# Varying an antibody against a von Hippel-Lindau beta domain protein

The target is a von Hippel-Lindau disease tumour suppressor beta domain-containing protein from Micromonospora.

Target sequence: MRSTGGGRSTYVDFVNARRERVVVYWLDWDGRRRQYRTLGPGESYRQQTYVGHPWVVTNDRGWALACFQPEPETRRAVVR

Starting antibody Fv, with heavy (H:) and light (L:) chains each numbered sequentially: VH: EVQLVQSGAEVKKPGASVKVSCKASGYTFTKYDIHWVRQAPGQGLEWIGYIFPDDGDATYRRKFQGRVTMTADTSTSTVYMELSSLRSEDTAVYYCARADYDRPIFIPFAYWGQGTLVTVSS VL: DVQVTQSPSSLSASVGDRVTITCRSSQSLGESGNPQPLSWYLHKPGKAPQLLIYEASNRASGVPDRFSGSGSGTDFTLTISSLQPEDFATYYCQQTFSEPYTFGQGTKVEIK

Backbone model:
């Protein structure tokens, strides 16, 4: 998955519901992971983004746990 | 080439309204937000809000909520910003601006209109 | 709201000087090594603002090498390594971490 040009501005509320740290990545125009944030257990943050810009959340070993696609409305992206 | 061309200077009395236009070219108009920023004499830059032209959805900074309206005309690729109940402190140069999506998400305001002076005087 | 505060408010300098302007955010904009939603603009009277730096450290297209940005978290710096005649202007930082997208109060760079 990769980001596509153009899209409405929106937000994703990333929530780490796991007991271990996770890493939040934006998937760029070539599908490469670009790190934006680390979240400790129970932490959350709001990320500004665009519709059409996918995100991946991994564990500390780089294993993908989930992929999130932003929607026009702000949504919670809970990683379990 | 991305271009934003704004309407000409305006002189208004307190209590009136002003409507500033911003005509966009060189890109797919409906796919990008247009922001508005102003600068009063002797002051810094102040963000007002933005509109997504495809659906006309707009967000306004709280201090302008209720006095500002942004609209888009997709047939002319033009955004309008209307400010009502004008006061002398609304005297400013008003700019439209567009972000660039060429890199990660936070490349704000790579493209600016030339500015529109709005003067509010009695 | 996230506020950004510049220092100094003004400075006087000569052509060829190294100039440093700081911007401090009221809250962290991100972790070191990650993208920082902090931009720098140049603004001259009668002209539109010009984007110089985005994501704290990336030069915008067409911006000369003498402009550089650095910093992360709450503390950011714009540096002009050798001031040129066209660089006498007011400089603004802007955060785009969260709405409202606030600007610093500006730093006026004047000829000595």

Every structure and binding outcome here comes from computation, with nothing measured in a laboratory.

## 1. H:I105N

H:I105, in CDR-H3, rests against target W26 and W55. With asparagine there, the variant ranks higher and becomes the incumbent.

The pose shifts, and H:N105 meets target Y36, hydrogen-bonds to Q47 and uses its backbone to bond with Q48. A neutral amide probably suits this mix of rings and polar groups.

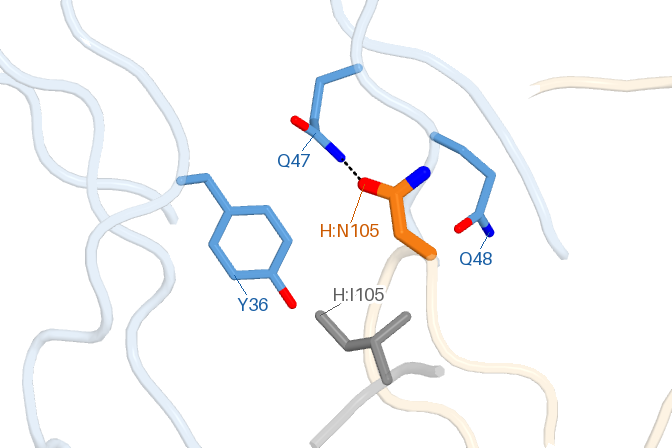
H:I105N beside target Y36, Q47 and Q48 (blue), with the old side chain (gray) overlaid on the pose of the new one (orange). The close-ups each come from a single predicted structure, whose polar contacts are dashed; some don't hold up in repeat predictions, and the text doesn't count them.

## 2. H:K31D + H:D102Y

H:K31 in CDR-H1 touches target G6, while H:D102 in CDR-H3 lies against target Y50 and hydrogen-bonds to H53. Predicted binding is essentially unchanged, so the incumbent stays.

H:D31 only grazes target G6, and H:Y102 keeps the Y50 contact without the H53 bond. Neither original side chain seems essential.

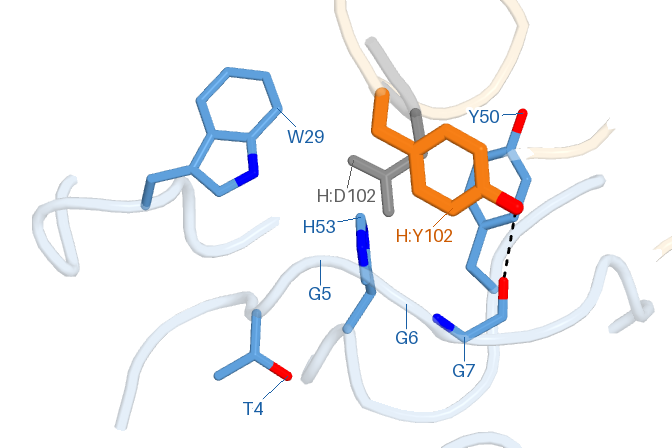
H:D102Y with target W29, Y50, H53 and the stretch from T4 to G7.

## 3. H:P104A

H:P104 in CDR-H3 nestles among target W26, Y36, T49, H53 and W55, its backbone bonded to Y36. Alanine comes out far behind in the prediction.

The pose moves, leaving H:A104 just brushing target W29. The proline ring likely both fills space and holds the loop in shape.

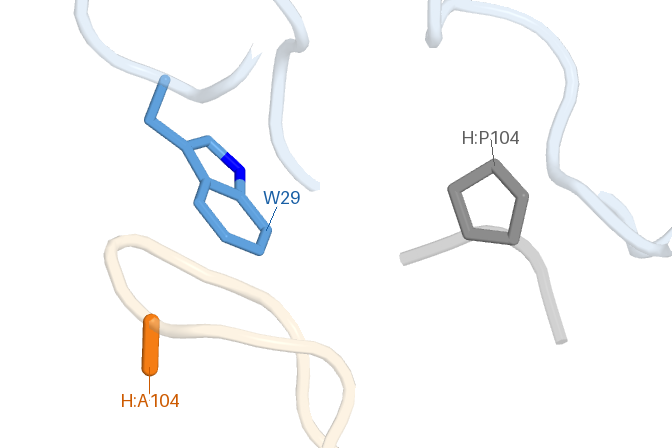
H:P104A near target W29, with the old binder overlaid on the new pose.

## 4. H:D33N + H:F52Y

H:D33 in CDR-H1 skims target S9 and Y50, and H:F52 in CDR-H2 lies along target G7 and R8. The calculation favors the pair, and both replacements carry forward.

H:Y52 keeps the same partners and H:N33 remains peripheral, while CDR-H3 contacts rearrange. These changes do not clearly explain the gain or assign it to either replacement.

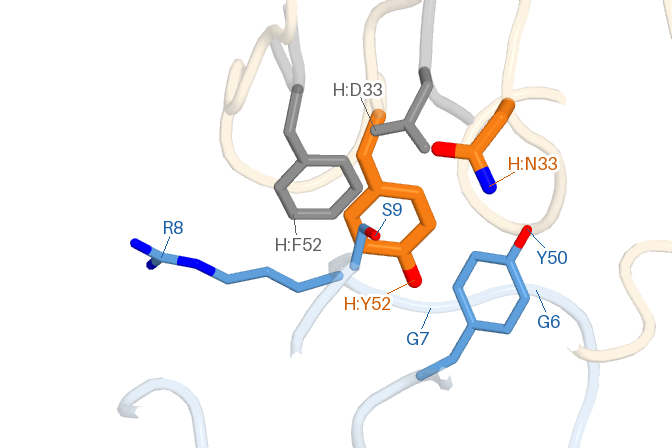
H:F52Y and H:D33N with target G6 through S9 and Y50.

## 5. H:I107P + L:P35V

H:I107 in CDR-H3 has only glancing contact with target Y50, as does L:P35 in CDR-L1 with target Q35. Predicted binding is improved, making this the incumbent.

In a shifted pose, L:V35 forms a backbone-to-backbone hydrogen bond with target Q35 and leans on Y36. H:P107 stays marginal, but H:N105 gains bonds to target Y36 and T49, and the H:P104 backbone bonds to target Y50. Valine supplies a backbone NH that proline lacks, and the new proline may steady CDR-H3, so either could contribute.

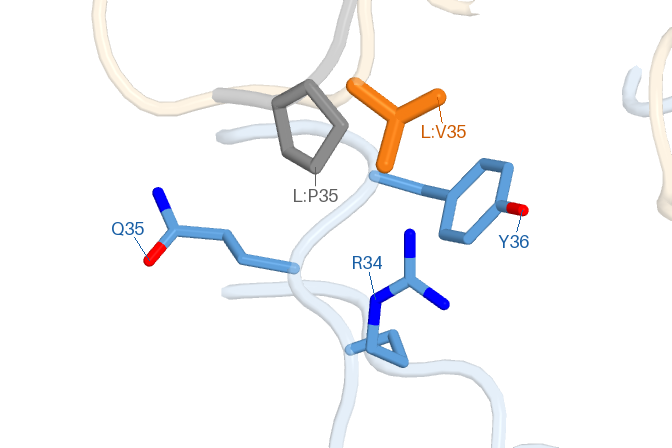
L:P35V alongside target R34, Q35 and Y36.

## 6. L:G33P

L:G33 in CDR-L1 just reaches target Q35. The proline variant ranks much lower.

L:P33 has no lasting contact, the pose changes, and H:N105 loses its bonds to target Y36 and T49. Glycine may allow a backbone shape that proline cannot adopt.

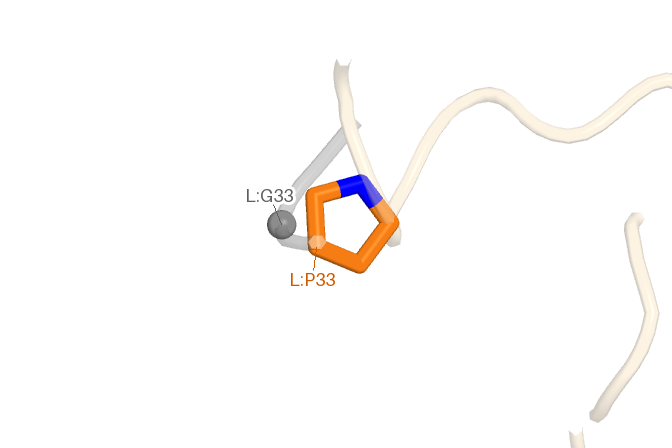
L:G33P, with the old binder overlaid on the new pose and no target residue close enough to draw.

## 7. H:N105G + L:N34S

H:N105 now hydrogen-bonds to target Y36, T49 and H53 and touches W55. L:N34 in CDR-L1 bonds to target Q35 and contacts Y36 and R37. The calculation strongly disfavors this pair.

H:G105 offers only a backbone bond to target Q48, whereas L:S34 retains the Q35 and Y36 contacts. Losing the heavy-chain amide is the likelier cause, though it is not isolated here.

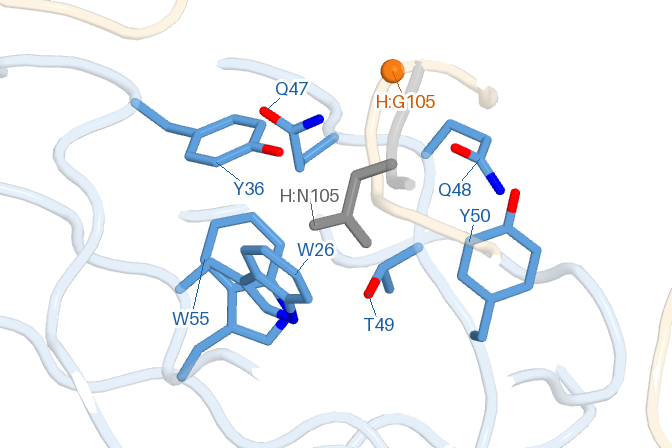
H:N105G among target W26, Y36, Q47 through Y50 and W55.

## 8. H:Y50N + H:N105I

H:Y50 in CDR-H2 grazes target S9, while H:N105 bonds to target Y36, T49 and H53. Together, the replacements are predicted to weaken binding greatly.

H:N50 makes no stable contact. H:I105 sits against target Y36 and Q48, but its side chain cannot hydrogen-bond, which fits the preference for asparagine in variant 1.

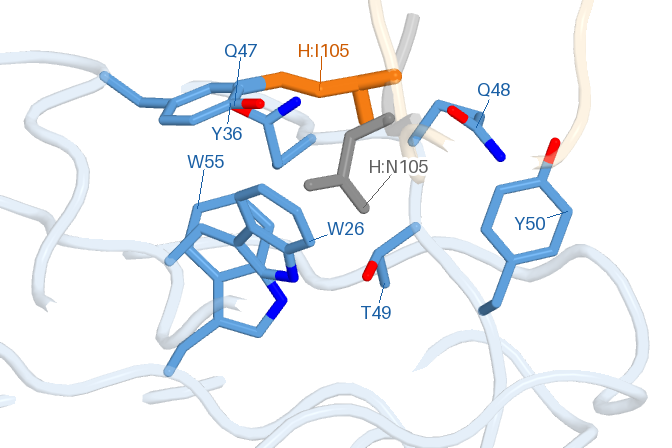
H:N105I with target W26, Y36, Q47 through Y50 and W55.

## 9. L:N34P + L:E99L

L:N34 bonds to target Q35 and touches Y36 and R37, and L:E99 in CDR-L3 bonds to target Y11. This variant falls far behind in the prediction.

L:P34 stays beside target Q35 without the bond, and L:L99 bonds to target Y11 through its backbone. The pose shifts, breaking the salt bridge from H:D55 to target R8. Removing either polar side chain could be responsible.

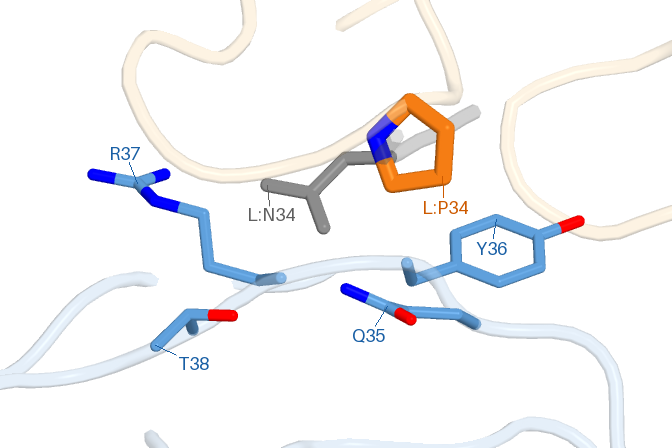
L:N34P beside target Q35 through T38.

## 10. H:Y52F + L:E99S

H:Y52 rests on target G7 and R8, and L:E99 hydrogen-bonds to target Y11. Predicted binding is reduced.

H:F52 keeps its neighbors, but L:S99 loses steady contact, perhaps because serine is too short. The missing tyrosine hydroxyl may also matter.

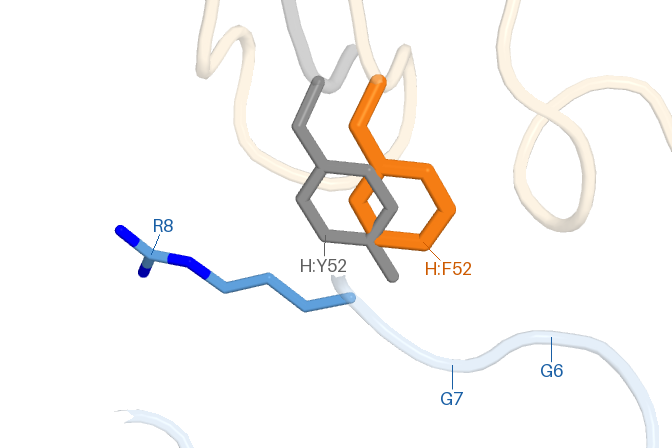
H:Y52F next to target G6, G7 and R8.

## 11. L:F97L

L:F97 in CDR-L3 lies against target R37 and Y45. Leucine ranks about level, and the incumbent is kept.

L:L97 only brushes target R37, suggesting that the ring's contacts contribute little.

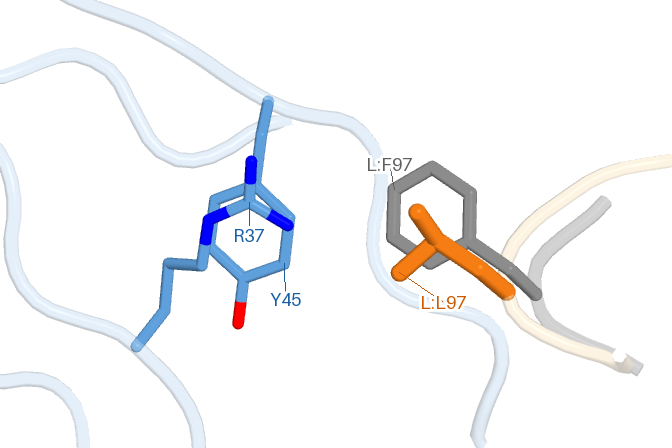
L:F97L with target R37 and Y45.

## 12. L:V35W

L:V35 pairs its backbone with that of target Q35 and touches Y36. Tryptophan is heavily disfavored by the calculation.

Those contacts survive, yet H:N105 loses target Y36 and H:P104 loses its bond to target Y50. The bulky ring may disturb how CDR-H3 settles around the shared Y36 site.

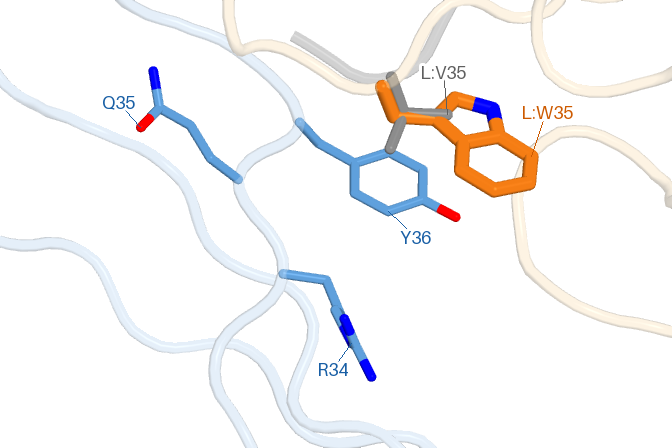
L:V35W beside target R34, Q35 and Y36.

## 13. H:R103F + H:F106S

In CDR-H3, H:R103 contacts target G6 and Y50, while H:F106 covers target Y36, Q47 and Q48. The variant ranks lower.

H:F103 finds target W26 and W29, but H:S106 has no steady partner. The new aromatic contacts apparently fail to make up for those lost.

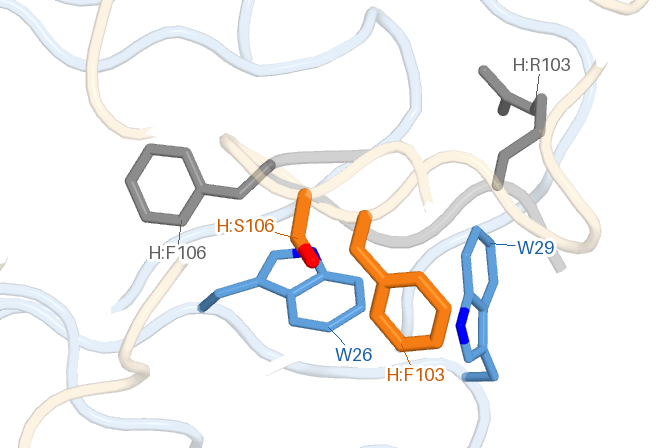
H:R103F and H:F106S with target W26 and W29, the old binder overlaid on the new pose.

## 14. H:N33D + H:D57T

H:N33 lightly touches target S9 and Y50, and H:D57 in CDR-H2 forms a salt bridge with target R8. The pair comes out ahead in the prediction and becomes the incumbent.

The restored H:D33 remains peripheral, and H:T57 lies against target R8 without a salt bridge. The contacts leave this gain unexplained.

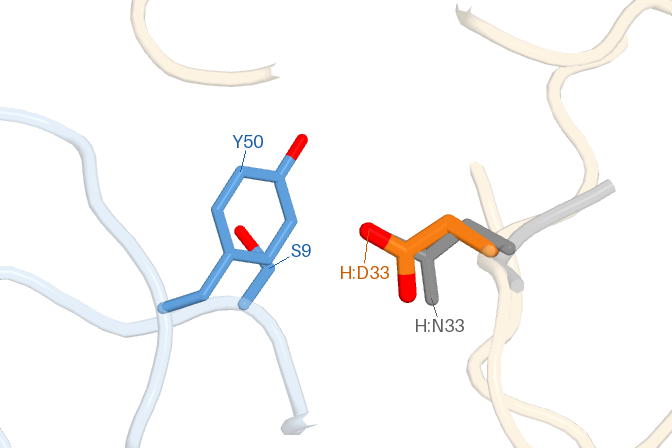
H:N33D near target S9 and Y50.

## 15. H:N105G + H:F106T

H:N105 bonds to target Y36, T49 and H53, and H:F106 spans target Y36, Q47 and Q48. Predicted binding is sharply reduced.

H:G105 holds target Q48 through its backbone, while H:T106 hardly reaches it. Removing both amide and ring probably strips away the core of the interface.

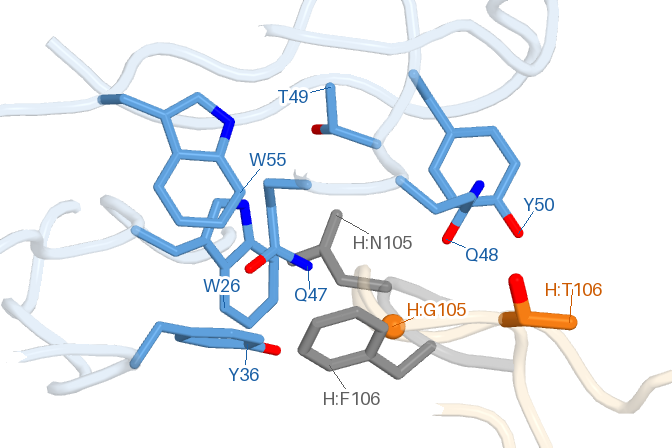
H:N105G and H:F106T among target W26, Y36, Q47 through Y50 and W55.

## 16. H:N105D

Besides bonding to target Y36, T49 and H53, H:N105 sits against target W55. The similarly shaped aspartate ranks far lower.

H:D105 bonds to target Q47 and Q48 instead, and H:F106 loses target Y36 and Q47. Aspartate is charged and lacks the amide's hydrogen-bond donor, and either difference could be costly in this aromatic site.

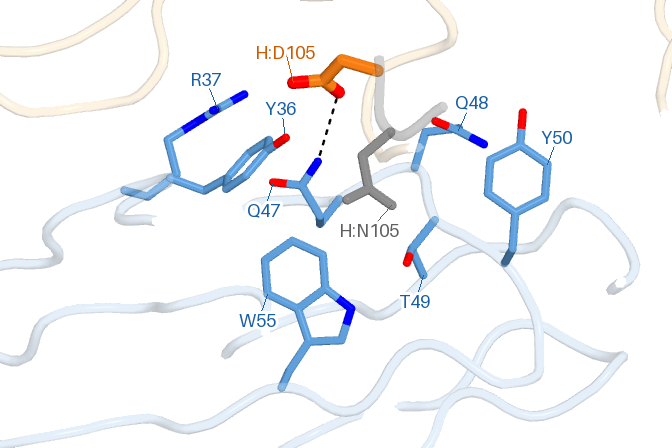
H:N105D with target Y36, R37, Q47 through Y50 and W55.

## What the predictions favor

The best design is variant 14, which ranks far above the start and has a confidently predicted interface. It carries H:F52Y + H:D57T + H:I105N + H:I107P + L:P35V.

Its sequence: VH: EVQLVQSGAEVKKPGASVKVSCKASGYTFTKYDIHWVRQAPGQGLEWIGYIYPDDGTATYRRKFQGRVTMTADTSTSTVYMELSSLRSEDTAVYYCARADYDRPNFPPFAYWGQGTLVTVSS VL: DVQVTQSPSSLSASVGDRVTITCRSSQSLGESGNVQPLSWYLHKPGKAPQLLIYEASNRASGVPDRFSGSGSGTDFTLTISSLQPEDFATYYCQQTFSEPYTFGQGTKVEIK

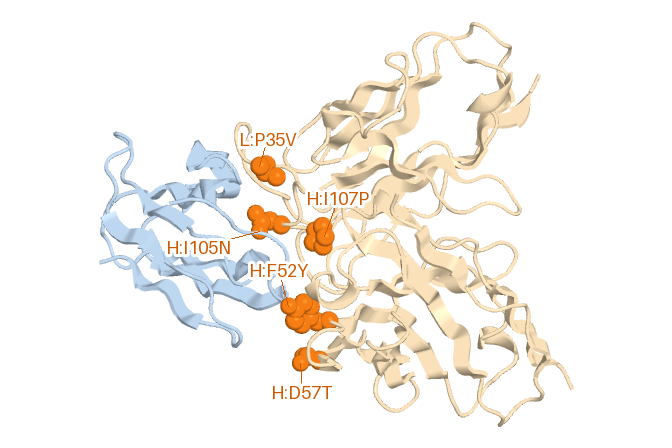
The final complex, with the target pale blue, the binder pale orange and side chains that differ from the start as orange spheres.

The predictions favor an interface centered on target Y36. In CDR-H3, that means proline at H:104, a neutral amide at H:105 bonding to target Y36, T49 and H53, and probably an aromatic ring at H:106. In CDR-L1, it means glycine at L:33 and a compact residue at L:35 whose backbone can pair with target Q35.

Paired replacements give weaker support for asparagine at L:34, glutamate at L:99 reaching target Y11, and tyrosine at H:52 along target G6 to R8. H:D55 keeps a salt bridge with target R8, while H:57 can do without one.

The calculations argue against alanine at H:104, proline at L:33, tryptophan at L:35, and aspartate, isoleucine or probably glycine at H:105. Even a replacement that preserves its own contacts can rank lower when CDR-H3 loses its hold nearby.